Fitting a helical minibinder to a nuclear transport factor 2 family protein

The surface this binder covers has three parts: a helix bearing several acidic side chains, a loop that presents a proline and a methionine, and a patch of loops and strands that takes in the end of the chain. It belongs to a nuclear transport factor 2 family protein from Sphingobacteriaceae.

Target sequence: MYILFITKACCYWFLTDCRGEQFAGFNCLNNIQKHKIRTTQEVANLLVKLCREGKNDQAIDELYADDIVSHEPKGSPMELTEGKAAVKDKTLGWEESVQEIHSATCCDPIVAEHHFSLVMDIDATYKEHGRIKMSEIAVYEVKDGKIVADEFFYRMG

The binder is a 65-residue protein with three helices, and it starts as: MSRRDRQIEKILATLSPDDRREAEAYIEDMRREAKGAPDDRRRRLLAGLPGRVFMWAILRARRAQ

The predicted pose of the binder on its target:
Amino acid sequence: MYILFITKACCYWFLTDCRGEQFAGFNCLNNIQKHKIRTTQEVANLLVKLCREGKNDQAIDELYADDIVSHEPKGSPMELTEGKAAVKDKTLGWEESVQEIHSATCCDPIVAEHHFSLVMDIDATYKEHGRIKMSEIAVYEVKDGKIVADEFFYRMG
Amino acid sequence: MSRRDRQIEKILATLSPDDRREAEAYIEDMRREAKGAPDDRRRRLLAGLPGRVFMWAILRARRAQ
Repeated sequence: MYILFITKACCYWFLTDCRGEQFAGFNCLNNIQKHKIRTTQEVANLLVKLCREGKNDQAIDELYADDIVSHEPKGSPMELTEGKAAVKDKTLGWEESVQEIHSATCCDPIVAEHHFSLVMDIDATYKEHGRIKMSEIAVYEVKDGKIVADEFFYRMG
Repeated sequence: MSRRDRQIEKILATLSPDDRREAEAYIEDMRREAKGAPDDRRRRLLAGLPGRVFMWAILRARRAQ
């Protein structure tokens, strides 16, 4: 029975008898990673993962800086949104406007040293406007493992 | 005036007079829905109202094309 091969680094896994007791993978390594500042690539990967799972609130809570600045295209009704709470409100407004999502894709990110971009495509029926396909590019600026700015690119009409 | 009310007014100011009247009717309907909802639902509806009005305006512009 090898259940308690525990290292001082809080990394352990159980090697049970050869009859198939479970192995507790590298949980300690996961905890160590939680204390590390994320790279731009890691932020991009996690954002896209959470986006694809529809976990917008979690993505904002975990990845957005408190003082984030969010930009919509020039000439839009709401060009600028400041602060994490206001960005959550904007996202909630979109979620509440949707009746049904027919398809949604969030492409793999294109990542540079301090910025990344992605394409989002959504085919949805909206409560007031029927079925509309939308496609946009989003560009994100990362500083100290957090998104400090985003900007969305699409045409209004 | 609350932050959300200021955001809504900024959106309405970008609309034609006809679109503004329709948007105001839409807002009144949603405020009526919120008034009749349980507290948790009411808070979510009111918190999301500026973004929903924003989406209303964007989607109306796309559909007019």

Every structure and every effect on binding described here is computed, not measured. Each step alters the parent, meaning the best design so far. Residues numbered up to 65 are the binder's unless stated otherwise, and higher numbers are the target's.

The first step changes R to Y at position 52, in the binder's third helix. So, the variant versus the starting design: the variant is predicted to bind tighter. The arginine lies against the target's G93, E96 and S97, with its positive charge close to that of K127. Tyrosine keeps the packing, removes the like charge and hydrogen bonds to E128. That probably outweighs the salt bridges R3 and R4 lose with D89. The Y52 design becomes the parent.

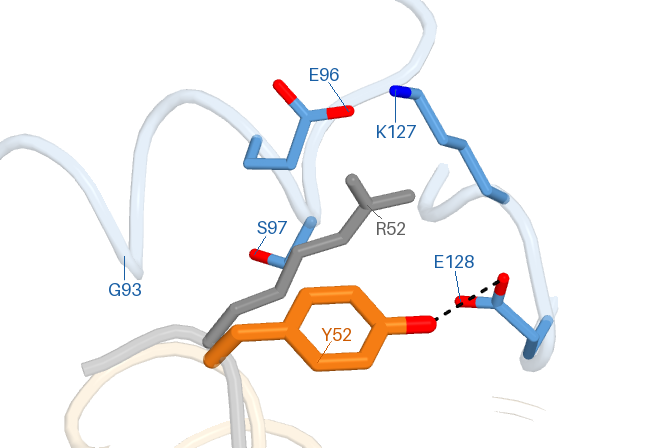
R to Y at position 52, with the old side chain in gray, the new one in orange, and target residues G93, E96, S97, K127 and E128 in blue. Throughout, dashed lines are the polar contacts of just the one model drawn; a bond that most other predictions lack is treated as absent in the text.

With I to W at position 11, in the first helix, the binder is expected to bind far less tightly. Isoleucine rests on the target's P77. Tryptophan also reaches S76 and hydrogen bonds to the backbone of G75, but the binder shifts, pulling K10 and T14 off P77 and Y26 off E128. The large ring seems to make room for itself at its neighbors' expense.

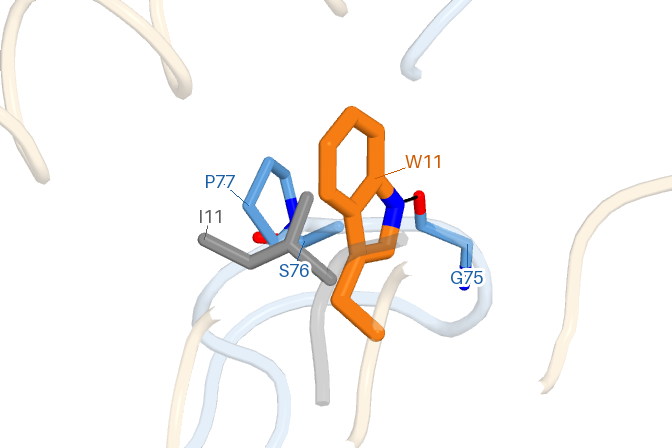
I to W at position 11 beside target G75, S76 and P77, with the parent laid onto the new pose.

Following F to V at position 54 and R to L at position 60, both in the third helix, the target is predicted to be bound far worse than by the parent. F54 normally spans E72, S76, P77, M78 and M156, while R60 lies against H129. The variant cannot be placed reliably on the target. Losing the broad aromatic ring is a plausible cause, though this step does not separate the two substitutions.

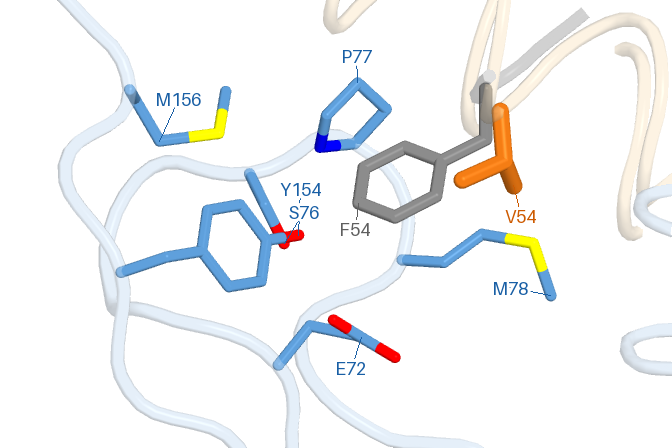
F to V at position 54, among target E72, S76, P77, M78, Y154 and M156.

Next comes G to N at position 48, in the third helix. Against the parent, modelled binding is much weaker. Glycine only grazes D89, L92 and G93 on the target helix. Asparagine gains no firm contact there, while L45 comes off E96 and Y52 off S97. A polar amide with no partner may keep the two helices from settling together.

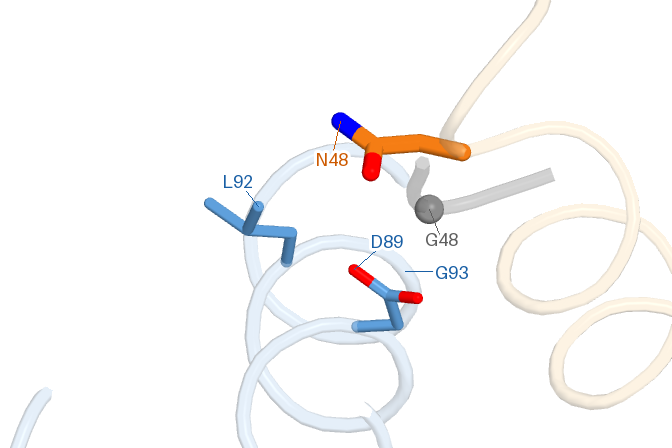
G to N at position 48, facing target D89, L92 and G93.

With M to R at position 30, in the second helix, the binder is expected to bind less tightly. Methionine leans on the target's E96. Arginine could in principle pair with that acid, but it hardly reaches it, and L45 loses its own contact with E96. An opposite charge nearby does not guarantee a salt bridge.

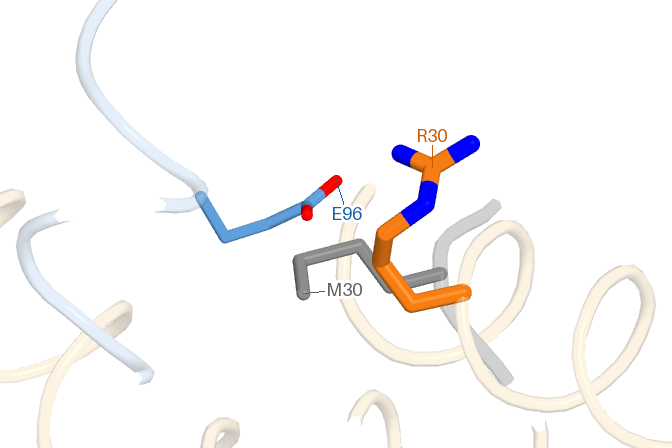
M to R at position 30, near target E96.

After G to W at position 48, the prediction is that the target is bound far worse than by the parent. Where glycine skims D89, L92 and G93, tryptophan leaves no trustworthy bound arrangement to inspect. The likeliest reading is that the gap between the helices cannot hold so large a ring.

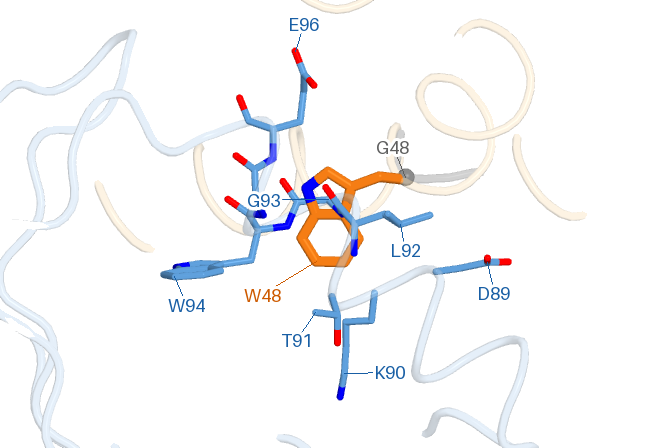
G to W at position 48, with the variant laid onto the parent's pose beside target residues D89 through E96.

The next substitution is K to F at position 10, in the first helix. Compared with the parent, this variant is computed to bind more weakly. Both side chains touch the target's P77, and W56 even gains a backbone hydrogen bond to H129. The contacts do not explain the decline.

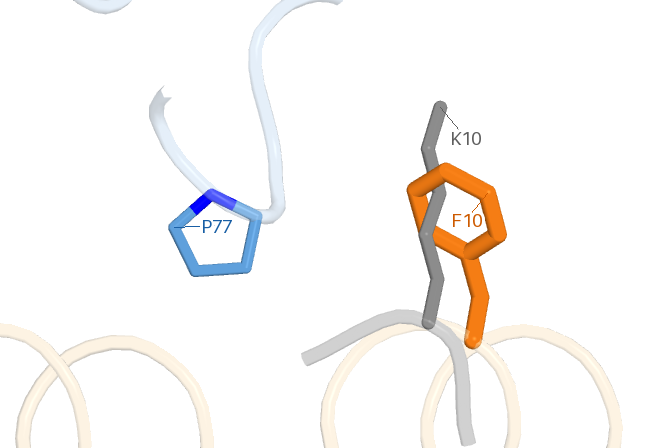
K to F at position 10, beside target P77.

With P to R at position 50 and W to L at position 56, both in the third helix, the expected binding is less tight. Proline only brushes M78, whereas arginine settles against it and forms a salt bridge and a hydrogen bond with D89. Leucine keeps tryptophan's contact with H129 but gives up E128. Elsewhere, T14 leaves P77 and R41 loses its salt bridge to E96. The losses apparently outweigh the gains, but neither substitution can be blamed alone.

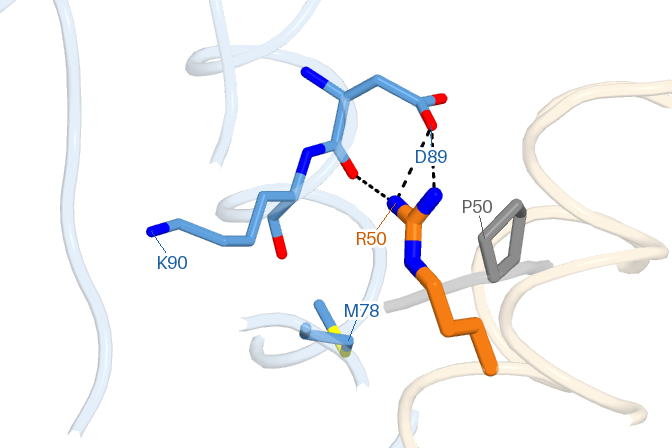
P to R at position 50, with target M78, D89 and K90.

Following G to A at position 48 and I to V at position 58, both in the third helix, the target is predicted to be bound better than by the parent. Alanine's methyl group meets L92 and E96, turning glycine's glancing approach into real packing. Valine keeps isoleucine's contact with M156 and lets go of Y154. Salt bridges also appear from R4 to D89 and from R44 to E95. Alanine suits a narrow gap and favors a helix more than glycine does, but the gain belongs to the pair. Both join Y52 in the new parent.

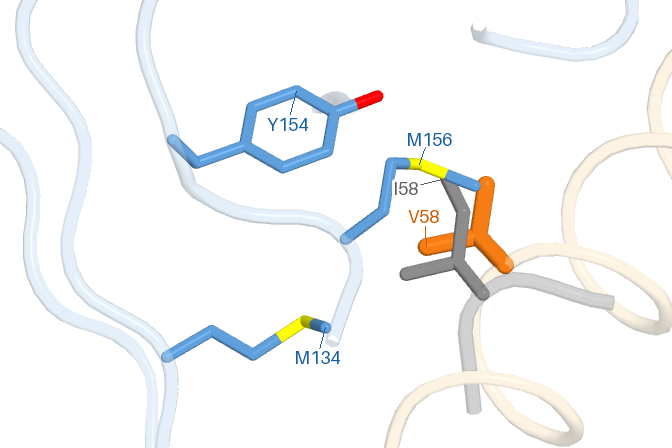
I to V at position 58, near target M134, Y154 and M156.

Now take R to N at position 44, early in the third helix. Set against the parent, the variant has far weaker predicted binding. Arginine lies along L92 and pairs with the acids E95 and E96, while the short, neutral asparagine keeps no steady hold on the target. Farther away, R62 loses its hydrogen bond to the R155 backbone. Both reach and charge probably matter at position 44.

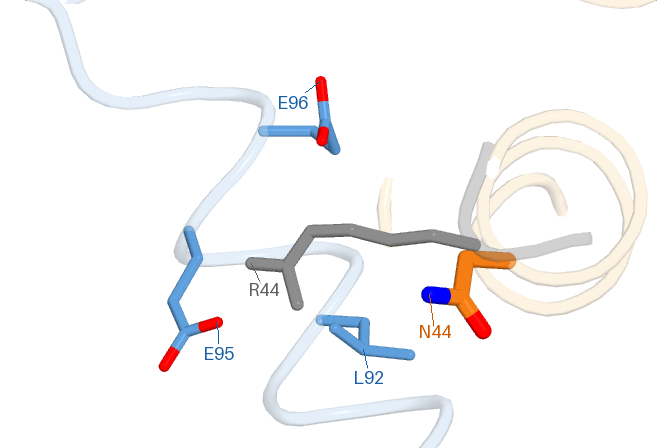
R to N at position 44, opposite target L92, E95 and E96.

With R to V at position 60, the binder is expected to hold the target less tightly. Either residue makes only faint contact with H129, so the local picture explains little. Salt bridges from R4 to D89 and from R44 to E96 disappear, and valine, which branches next to the backbone, may be a poorer fit for the helix.

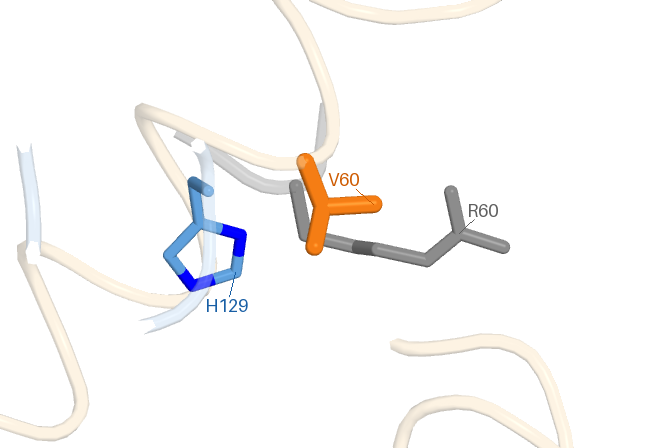
R to V at position 60, next to target H129.

Following Q to G at position 7, in the first helix, the target is bound worse in the model. Glutamine's light touch on M78 vanishes, as do the packing of I11 on M78 and the salt bridge from R4 to D89. A flexible glycine may loosen the helix that positions those neighbors.

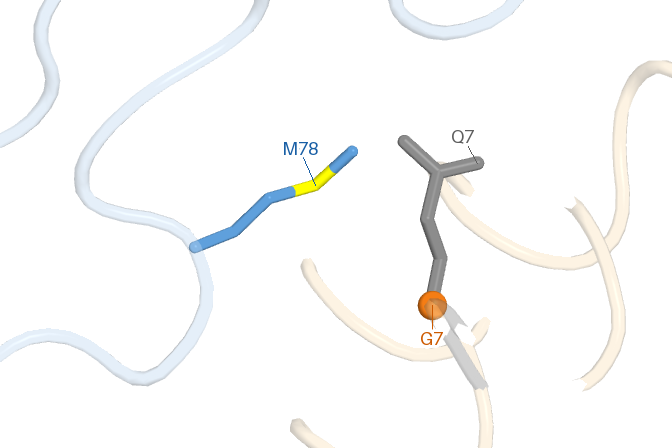
Q to G at position 7, near target M78.

The next step pairs I to L at position 11 with R to F at position 60. Versus the parent, the variant is predicted to bind much more weakly. Leucine touches P77 and M78 as isoleucine does, and phenylalanine sits more firmly on H129 than arginine. However, R63 loses its contacts with H129 and I132. The ring may be displacing it, but these modest changes do not account for so large a drop or show which substitution causes it.

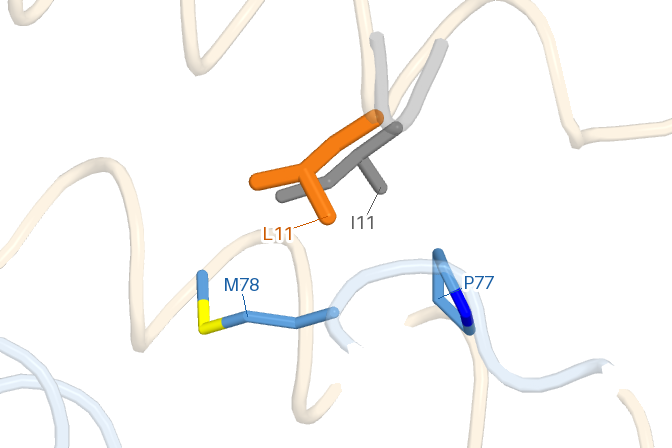
I to L at position 11, against target P77 and M78.

With L to V at position 59, in the third helix, the binder is expected to bind about as tightly. Leucine meets Y126, H129 and I132, and the shorter valine retains H129 and I132. The reach to Y126 looks dispensable, or is offset by small changes elsewhere. The parent keeps its leucine.

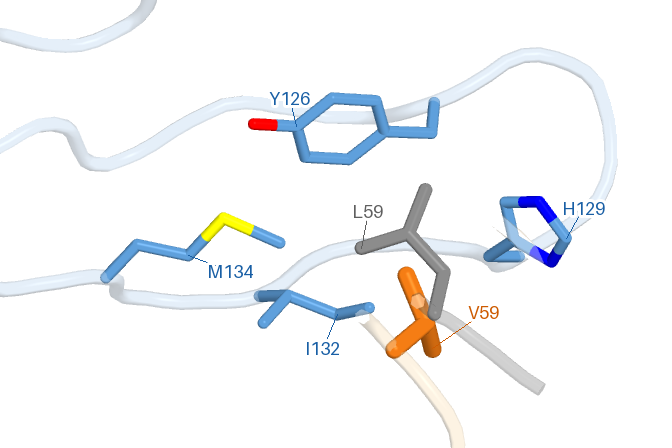
L to V at position 59, with target Y126, H129, I132 and M134.

After Y to L at position 26, in the second helix, the target is predicted to be bound better than by the parent. Leucine rests on E128 just as tyrosine does. Y52 now packs against E128 as well as hydrogen bonding to it, and Q7 closes on M78, although M30 leaves E96. The smaller side chain may give Y52 room to settle. L26 is carried into the parent.

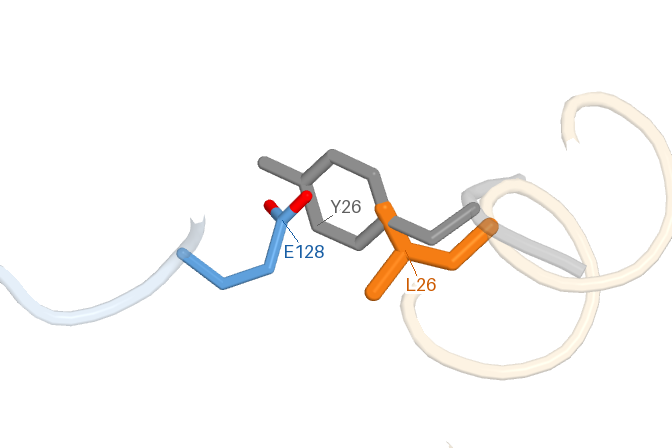
Y to L at position 26, beside target E128.

Then come A to Y at position 48 and Y to R at position 52. Relative to the parent, computed binding is far weaker. The new tyrosine adds G93 to alanine's contacts with L92 and E96, and the arginine forms a salt bridge with E128 and a hydrogen bond to the E96 backbone. Meanwhile, R3 comes off A86, and Q7 and I11 come off M78. Bulk at 48 may lever the first helix away, though both substitutions go in directions that fared poorly before.

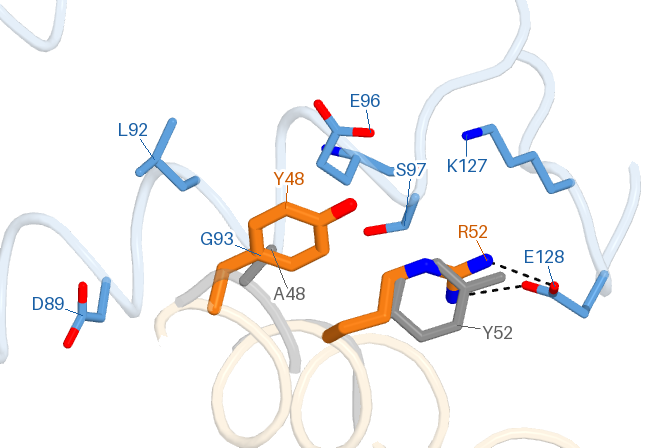
Y to R at position 52 and A to Y at position 48, with target D89, L92, G93, E96, S97, K127 and E128.

With R to F at position 44, the binder is expected to bind less tightly. In this parent, arginine lies on L92 without its earlier salt bridges. Phenylalanine touches L92 and E96, but A48 loses E96. A ring preserves packing that asparagine could not, yet a long, positive side chain seems better suited to this acidic stretch.

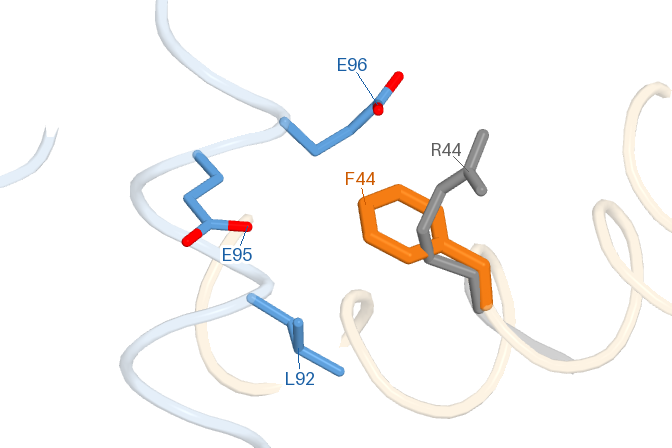
R to F at position 44, facing target L92, E95 and E96.

Following I to V at position 11 and R to Q at position 63, the target is predicted to be bound about as well as by the parent. Valine preserves the contacts with P77 and M78. At the end of the third helix, where arginine only grazes H129, glutamine hydrogen bonds to its backbone and packs against it and I132, while R60 loses H129. The changes may simply cancel, and the parent stays.

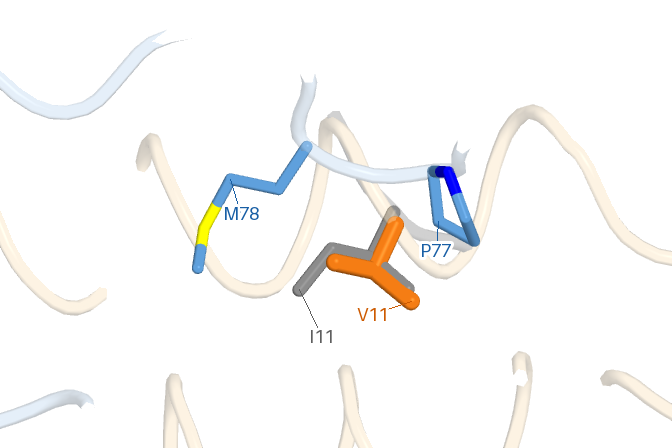
I to V at position 11, beside target P77 and M78.

The best design overall carries Y to L at position 26, G to A at position 48, R to Y at position 52 and I to V at position 58. It is predicted to bind far better than the starting design, and its interface is modelled with confidence.

Final sequence: MSRRDRQIEKILATLSPDDRREAEALIEDMRREAKGAPDDRRRRLLAALPGYVFMWAVLRARRAQ

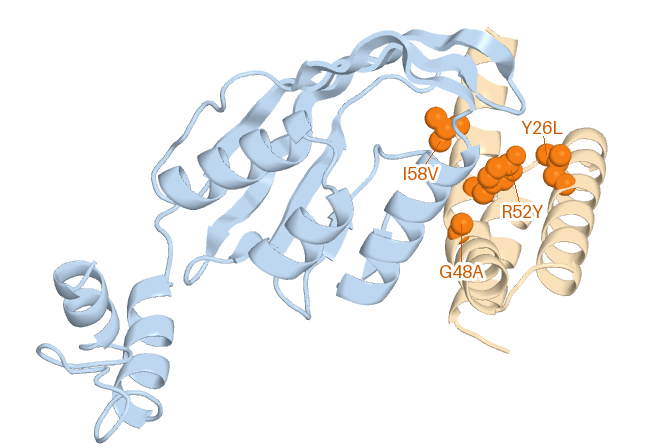
The whole final complex, with the target in pale blue, the binder in pale orange and the side chains that differ from the start as orange spheres.

The predictions favor a binder whose third helix carries most of the interface. Along the target's acidic helix, they favor a long, positive arginine at 44 and a small residue at 48, where alanine does well in combination with valine at 58. Tyrosine at 52 links that helix to E128, with leucine preferred over tyrosine at nearby position 26. The aromatic F54, on P77 and M78, and W56, on E128 and H129, look worth keeping, although each is replaced only alongside another substitution. Medium-sized aliphatic side chains suit positions 11, 58 and 59, which face P77, M156 and I132 respectively.

The predictions disfavor anything tried that is larger than alanine at 48, tryptophan at 11, phenylalanine at 10, glycine at 7 and arginine at 30, and every variant that replaces R60 fares worse. Above all, they argue against adding bulk or a salt bridge at one position when it costs packing across the rest of the interface.